Substitutions in a minibinder against a Clostridium FMN reductase-like protein

Target, an NADPH-dependent FMN reductase-like domain-containing protein from Clostridium (possibly one domain of it): MKVLGIMGSPRLNGNSSTLLKKVLEGAKDNGAVTNSISVSNLDIKGCINCDACKRLGKCVIKDDMQNIYDMINDADIVVFSSPNYMGGIQGKLKCVMDRLYAYMKEGLDKSFDKEKKVALIVTQNAPEETSSCYEAFNHLRYVLNVTFEGNSEVPCKFLLGGGLVTRDSAGSNKELMNKAYSMGKELVQGV

Starting binder, 64 residues: MTKEEAARYFLGPDVENMKVELIPRVVAENEKNIIRVFLRIEHDNLPYWYAARYDLKTKEVILS

Structure prediction before any mutation:
């Protein structure tokens, strides 16, 4: 079982990457081979709506997203992590998300030879109590689930870490760290 | 900077026992003496990939 983490944060010691690291540890402790990549410093352009991917079966834009496609194709489970920037995911990660359009198919609805599991991790300074935080990411969770798991009727697995006011906050939150570890375990065992 | 110094930038200053590898990036055209690389950093048997540049003349990693 191969698990890929895709980080929007530029460094490992931020809150979203700390949770992702814990998810990967839970996966590894349960027999997974893990890998992870930060996309924040990659040369990844947004989708330009050319639709060449629908004719060719792959995106034609020659940038670092090609490496991300290769890593996604090799994975059984993909976990995205991002800080909440202005009500959304980190900007470079949004470019990645837009480029996942190359996987979307009509008719048969299979993006991959076998379906992949997907999860999303978001961290923020603001408390989790506001419903707008969950709504801000709800549509993305549905798009990710249909893209990877082939099911448009449910959102992907999601971990929201709120009230994380300093860089070290996630690592000090035992409940949140346990949730992240359990997510990694369940992703591996549930497949 | 060295690849080990760059790895501590990405993972944190207190991280020990890293294995660091430079891997050329496949899809982008490289500048003459500066190539685009991944730092593949292994710590606690978990690989992490970060983007960087590498100067072939000075043999130094460039983070910008």
């Amino acid at each position: 079982m191969k698990v890929l983490g895709i980080m929007g944060s530029p460094r490992l010691n931020g809150n979203s990457s700390t949770l992702l690291k814990k998810v990967l540890e839970g996966a590894k402790d349960n027999g997974a081979v893990t890998n992870s990549i930060s996309v924040s410093n990659l040369d990844i352009k947004g989708c330009i709506n050319c639709d060449a991917c629908k004719r060719l079966g792959k995106c034609v834009i020659k940038d670092d997203m090609q490496n991300i496609y290769d890593m996604i194709n090799d994975a059984d489970i993909v976990v995205f992590s991002s800080p909440n920037y202005m009500g959304g995911i980190q900007g470079k990660l949004k470019c990645v998300m837009d480029r996942l359009y190359a996987y979307m198919k009509e008719g048969l609805d299979k993006s991959f030879d076998k379906e992949k599991k997907v999860a999303l991790i978001v961290t923020q300074n603001a408390p989790e109590e506001t419903s707008s935080c969950y709504e801000a990411f709800n549509h993305l969770r549905y798009v990710l689930n249909v893209t990877f798991e082939g099911n448009s009727e449910v959102p992907c697995k999601f971990l929201l870490g709120g009230g994380l006011v300093t860089r070290d906050s996630a690592g000090s939150n035992k409940e949140l760290m346990n949730k992240a570890y359990s997510m990694g375990k369940e992703l591996v065992q549930g497949v | 900077m060295t690849k080990e110094e760059a790895a501590r930038y990405f993972l944190g200053p207190d991280v020990e026992n890293m294995k660091v590898e430079l891997i050329p990036r496949v899809v982008a055209e490289n500048e003459k003496n500066i190539i685009r690389v991944f730092l593949r950093i292994e710590h606690d048997n978990l690989p992490y990939w970060y983007a960087a540049r590498y100067d072939l003349k000075t043999k130094e990693v460039i983070l910008s």

The site centres on target strand residues Thr34 to Ser38, which pair with binder strand 3 through backbone hydrogen bonds. Binder helix 1 meets the target loop carrying Arg11 and Leu12, while binder strand 2 and a nearby loop face target Leu42, Asp64 and Asn67. All structures and effects on binding here are computed predictions, not measurements. Each mutant is made from and compared with the template, the best design up to that point.

1. Ala51Phe is predicted to be harmful. In the template, Ala51 on strand 3 rests against target Asn41 and Leu42. The mutant cannot be placed on the target with confidence, so it is only an inference that the ring is too large for this spot.

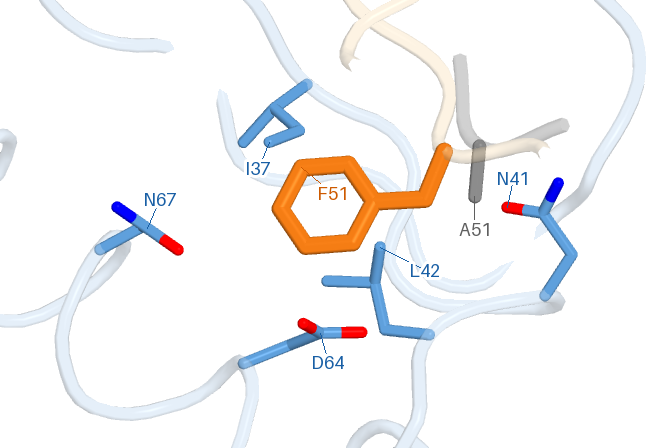
Ala51Phe, with the old side chain in gray, the new one in orange, and target residues including Asn41 and Leu42 in blue. In every panel, a dashed line is a polar contact in that particular model; some don't hold up in repeat predictions, and the text doesn't count them.

2. Val27Gly with Pro47Thr gives a large predicted gain and becomes the template. The binder loop gives up Val27's contacts with target Asp63 and Gln66. Thr47 keeps the backbone pairing with target Ser36, while binder Leu46 now reaches target Lys21 and Leu24, and binder Tyr50 reaches target Met7. Threonine suits a strand better than proline and may seat strand 3 better, but neither substitution is tested alone.

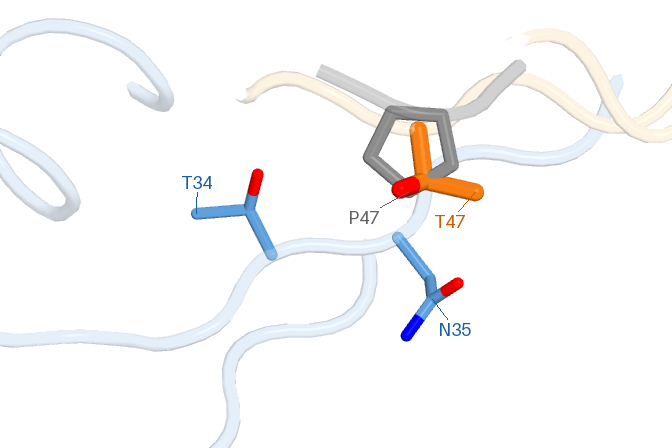
Pro47Thr beside target Thr34 and Asn35.

3. Trp49Asn is predicted to diminish binding. Asparagine preserves strand 3's pairing with target Ser36 and Ser38 and the hydrogen bond to target Asn35, but no longer lies against target Ser36 or Met71. An added bond to the target backbone apparently cannot replace the indole's broad surface.

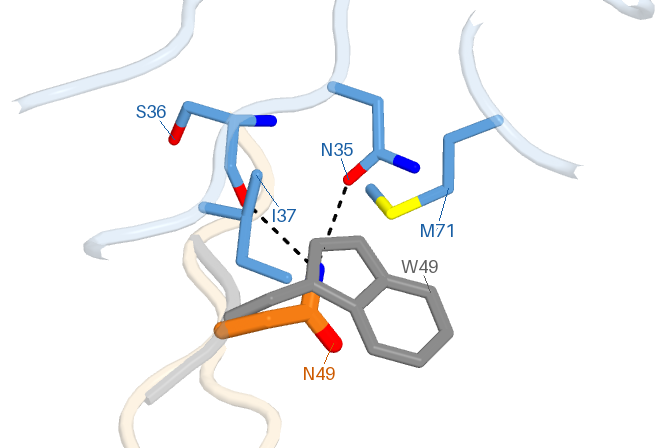
Trp49Asn with target Asn35, Ser36, Ile37 and Met71.

4. Phe38Gln brings a large predicted loss. Phe38, on strand 2, covers target Ile37, Leu42 and Asn67. A polar amide is probably a poor partner for this largely hydrophobic patch, although the mutant has no reliable bound model to inspect.

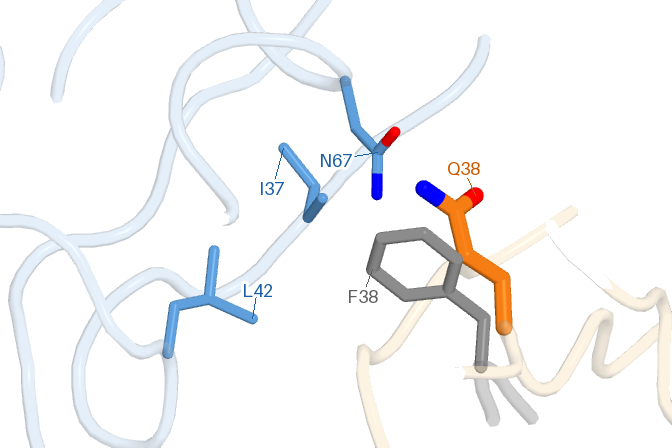
Phe38Gln with target Ile37, Leu42 and Asn67.

5. Phe38Leu with Ser64Asp is predicted to be harmful. Leucine is hydrophobic but only grazes the three target residues the ring covers, and binder position 64 makes no lasting contact in either form. Binder Tyr9, Phe10 and Tyr50 also lose contacts with target Arg11 or Leu12. Reduced bulk at 38 is a plausible cause, though the pair does not isolate it.

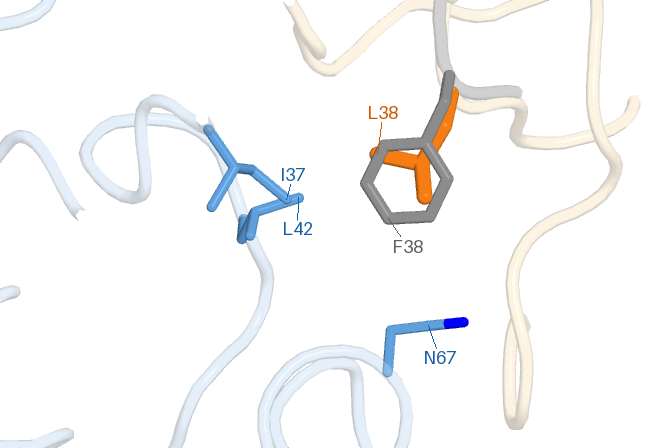
Phe38Leu beside target Ile37, Leu42 and Asn67.

6. Asn45Gly is predicted to be helpful and is carried forward. Both residues, in the loop before strand 3, only brush target Lys28 and Thr34, so local contacts do not explain the gain. Elsewhere, binder Arg25 meets target Leu42 and the backbone of binder Val26 bonds to target Asn67. Glycine may let the turn adopt a less strained shape.

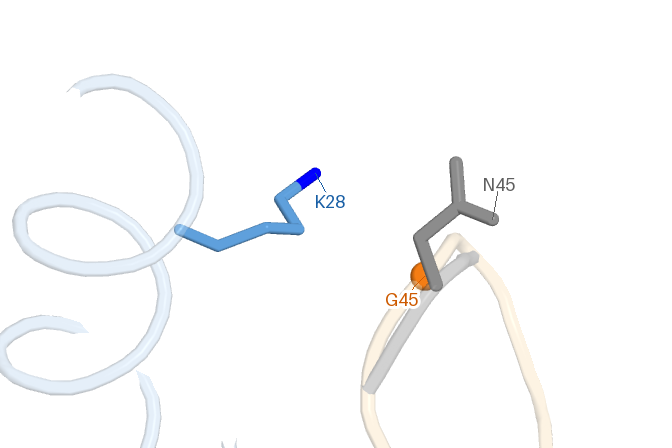
Asn45Gly near target Lys28.

7. Phe10Leu is a predicted loss. This helix 1 position trades its backbone hydrogen bond with target Leu12 for simple packing. Binder Tyr9 leaves target Arg11, and both contacts gained in mutant 6 disappear, although strand 3 picks up others. The phenyl ring may help position the helix against the target loop.

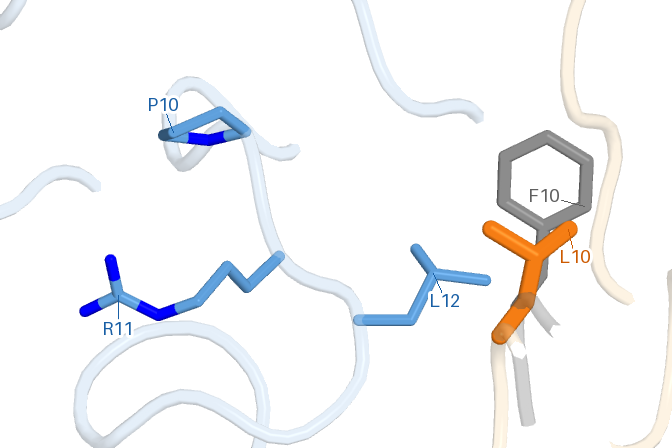
Phe10Leu with target Pro10, Arg11 and Leu12.

8. Leu11Arg with Val26Ser is predicted to diminish binding. Binder position 11 exchanges a hydrophobic contact with target Leu12 for a positive charge near target Lys21, and its helix neighbours lose contacts too. Binder Ser26 keeps the backbone bond to target Asn67 and adds a side-chain bond. Charge repulsion is a likely contributor, but the two effects cannot be separated.

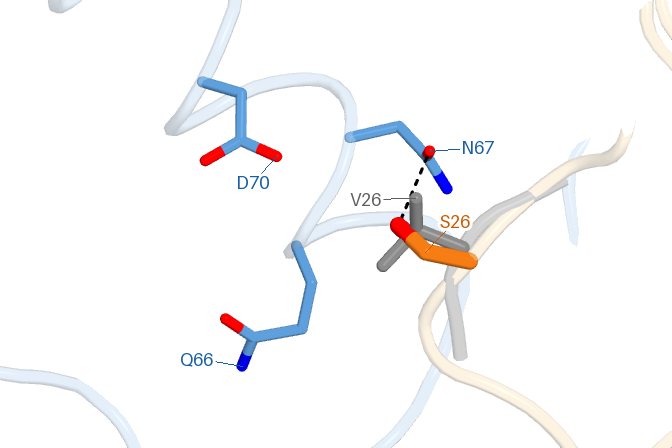
Val26Ser with target Gln66, Asn67 and Asp70.

9. Arg25Lys is predicted to be harmful. Lysine keeps this loop's salt bridge with target Asp64 but loses the contact with target Leu42, and the helix 1 contacts rearrange. Charge alone seems insufficient, perhaps because arginine's longer, flat-ended side chain also supplies packing.

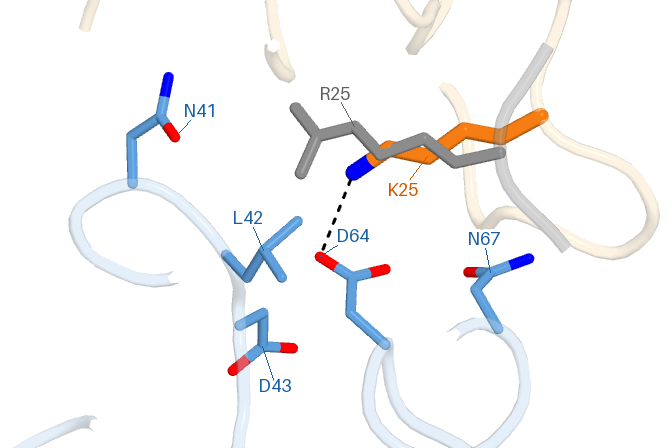
Arg25Lys among target Leu42, Asp43, Asp64 and Asn67.

10. Tyr9His with Phe38Leu gives a predicted loss. His9 lacks tyrosine's contact with target Arg11 and scarcely reaches target Leu12. Leu38 again falls short of covering target Ile37, Leu42 and Asn67. Both side chains shrink, and either could be responsible.

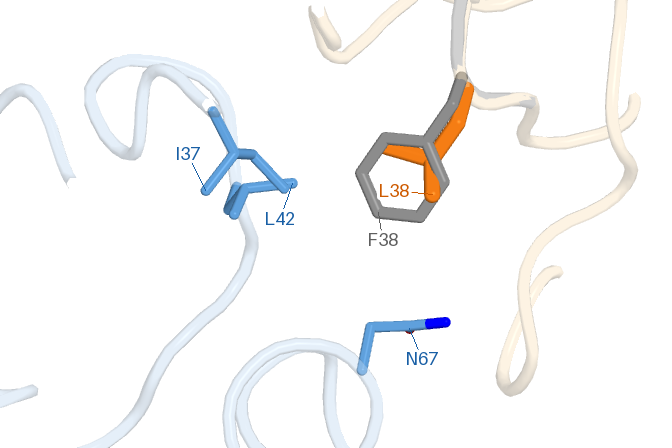
Phe38Leu with target Ile37, Leu42 and Asn67.

11. Ala51Gly with Ser64Asp is predicted to be harmless, with no clear gain, so the template stays. Gly51 retains only faint contact with target Asn41 and Leu42, and binder residue 64 skims target Asn41 before and after. Together with mutant 1, this suggests that position 51 tolerates losing its methyl group better than gaining a ring.

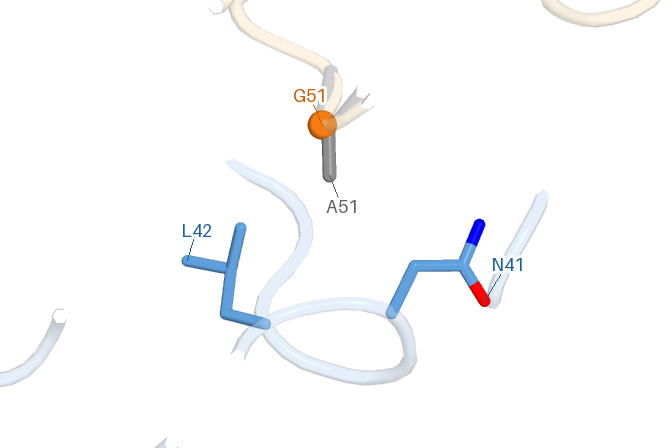
Ala51Gly beside target Asn41 and Leu42.

12. Leu11Phe with Thr47Trp is predicted to diminish binding sharply. Phe11 has no stable contact to replace leucine's with target Leu12, and binder Phe10 loses its backbone bond to that residue. Trp47 keeps threonine's contacts with target Asn35 and Ser36, though binder Trp49 stops packing against the former. A loosened helix 1 and crowding on strand 3 could both contribute.

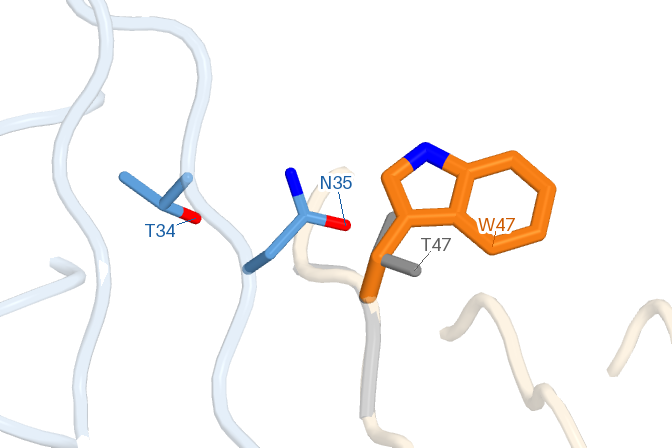
Thr47Trp beside target Thr34 and Asn35.

13. Thr47Gln is predicted to be harmful. Glutamine keeps the contacts with target Asn35 and Ser36, and its backbone adds a bond to the latter, so local contacts do not explain the loss. Farther off, binder Val26 loses its bond to target Asn67. Threonine's branched side chain may support the strand better.

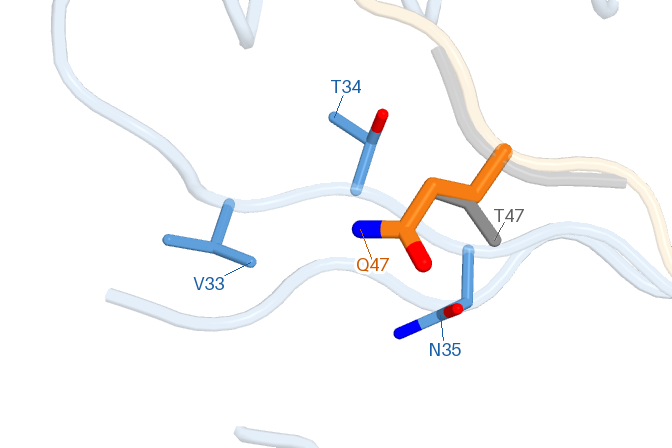
Thr47Gln with target Val33, Thr34 and Asn35.

14. Gly27Leu is predicted to be neutral and is not kept. Leucine rests on target Lys62, which glycine hardly reaches, while the bond from binder Val26 to target Asn67 is lost. These changes may offset each other, or both may matter little.

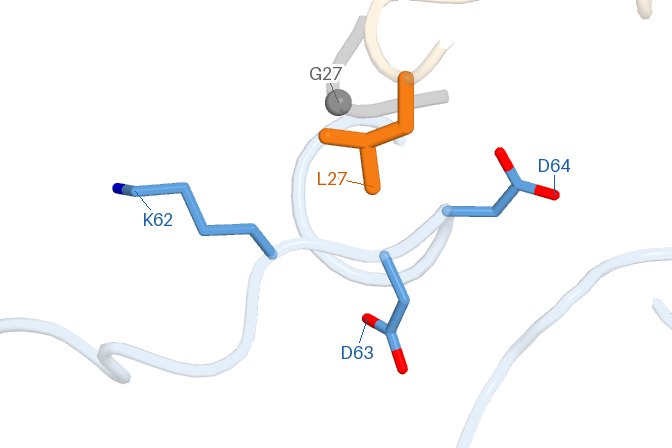
Gly27Leu near target Lys62, Asp63 and Asp64.

15. Arg25Lys with Tyr50Gln brings a large predicted loss. Tyr50 on strand 3 lies against target Met7, Arg11 and Ser38 and bonds to the backbone of target Leu12. Glutamine instead hydrogen-bonds to target Ser38 and Ser40, and binder Lys25 again misses target Leu42. The loss exceeds that of Arg25Lys alone, suggesting that the new polar bonds do not replace the tyrosine's ring and hydroxyl.

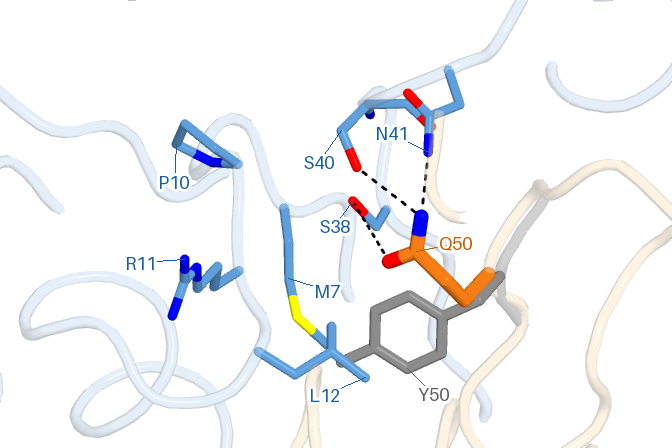
Tyr50Gln among target Met7, Arg11, Leu12, Ser38 and Ser40.

16. Trp49Asp is predicted to diminish binding. The strand pairing and the contact with target Ile37 survive, but the hydrogen bond to target Asn35 goes, as does packing against target Asn35, Ser36 and Met71. As with asparagine, a short polar side chain seems unable to cover this surface.

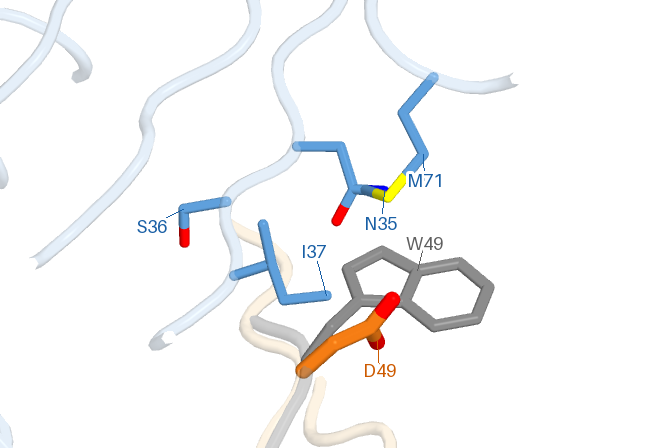
Trp49Asp with target Asn35, Ser36, Ile37 and Met71.

17. Val26Lys is predicted to boost binding and becomes the template. Lysine keeps this loop position's packing and backbone bond with target Asn67, extends along target Gln66 and forms a salt bridge with target Asp70. Binder Arg36 also gains a salt bridge with target Asp64. A long, positive side chain appears to suit this acidic stretch of helix.

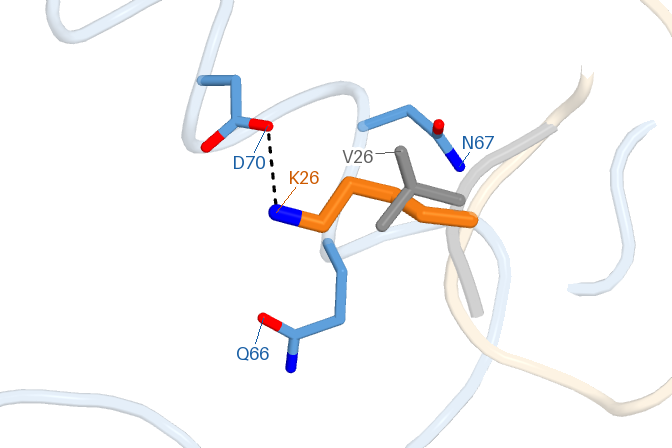
Val26Lys with target Gln66, Asn67 and Asp70.

18. Leu46Glu is predicted to be very harmful. Leu46 on strand 3 nestles among target Lys21, Leu24, Lys28 and Thr34, whereas glutamate makes only a hydrogen bond to target Thr34. The two lysines might seem to invite an acid, but they probably offer their hydrocarbon stems here, forming a nonpolar pocket.

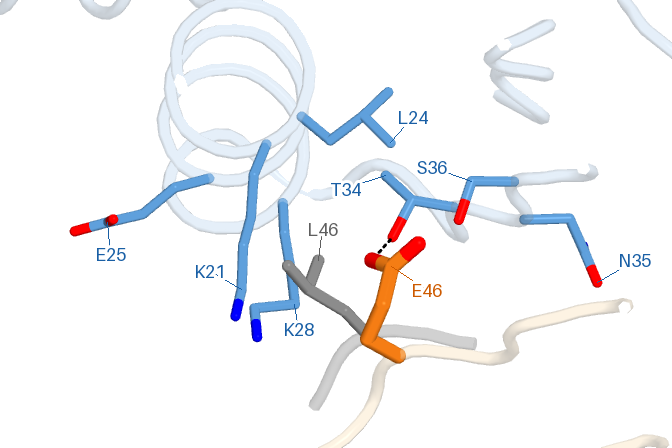
Leu46Glu among target Lys21, Leu24, Glu25, Lys28 and Thr34.

The best design of the series is mutant 17, which carries Val26Lys, Val27Gly, Asn45Gly and Pro47Thr. It shows a large predicted gain over the start, and its interface is modelled with confidence.

Final binder: MTKEEAARYFLGPDVENMKVELIPRKGAENEKNIIRVFLRIEHDGLTYWYAARYDLKTKEVILS

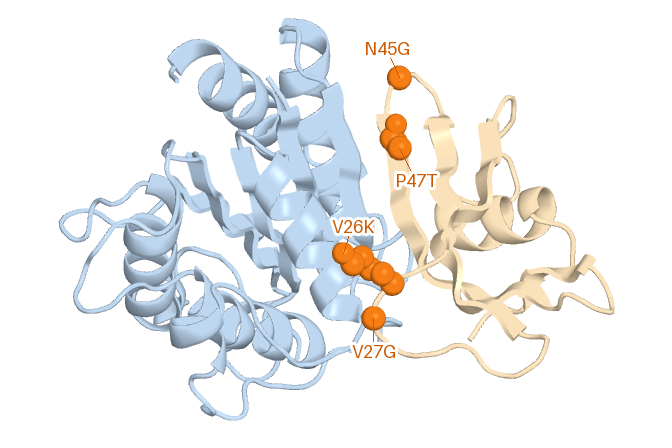
The final complex, with the target in pale blue, the binder in pale orange, and side chains that differ from the start as orange spheres.

The predictions favor a binder strand paired with target Ser36 and Ser38 and flanked by substantial nonpolar side chains. Binder Leu46 fills the pocket by target Leu24, binder Trp49 spans target Asn35 to reach Met71, binder Tyr50 meets the target's Arg11 and Leu12 loop, and binder Phe38 covers target Ile37 and Leu42. Positive charge is favored opposite the acidic helix, with binder Arg25 at target Asp64 and binder Lys26 at target Asp70. In support, the binder does best with threonine at 47, glycine at 45, a small residue at 51, and Tyr9, Phe10 and Leu11 retained, though 9 and 11 are varied only in pairs. Position 27 accepts glycine or leucine. The predictions disfavor smaller or polar replacements at binder positions 38, 46, 49 and 50, a bulky ring at 51, lysine at 25 and, less certainly, a positive charge near target Lys21.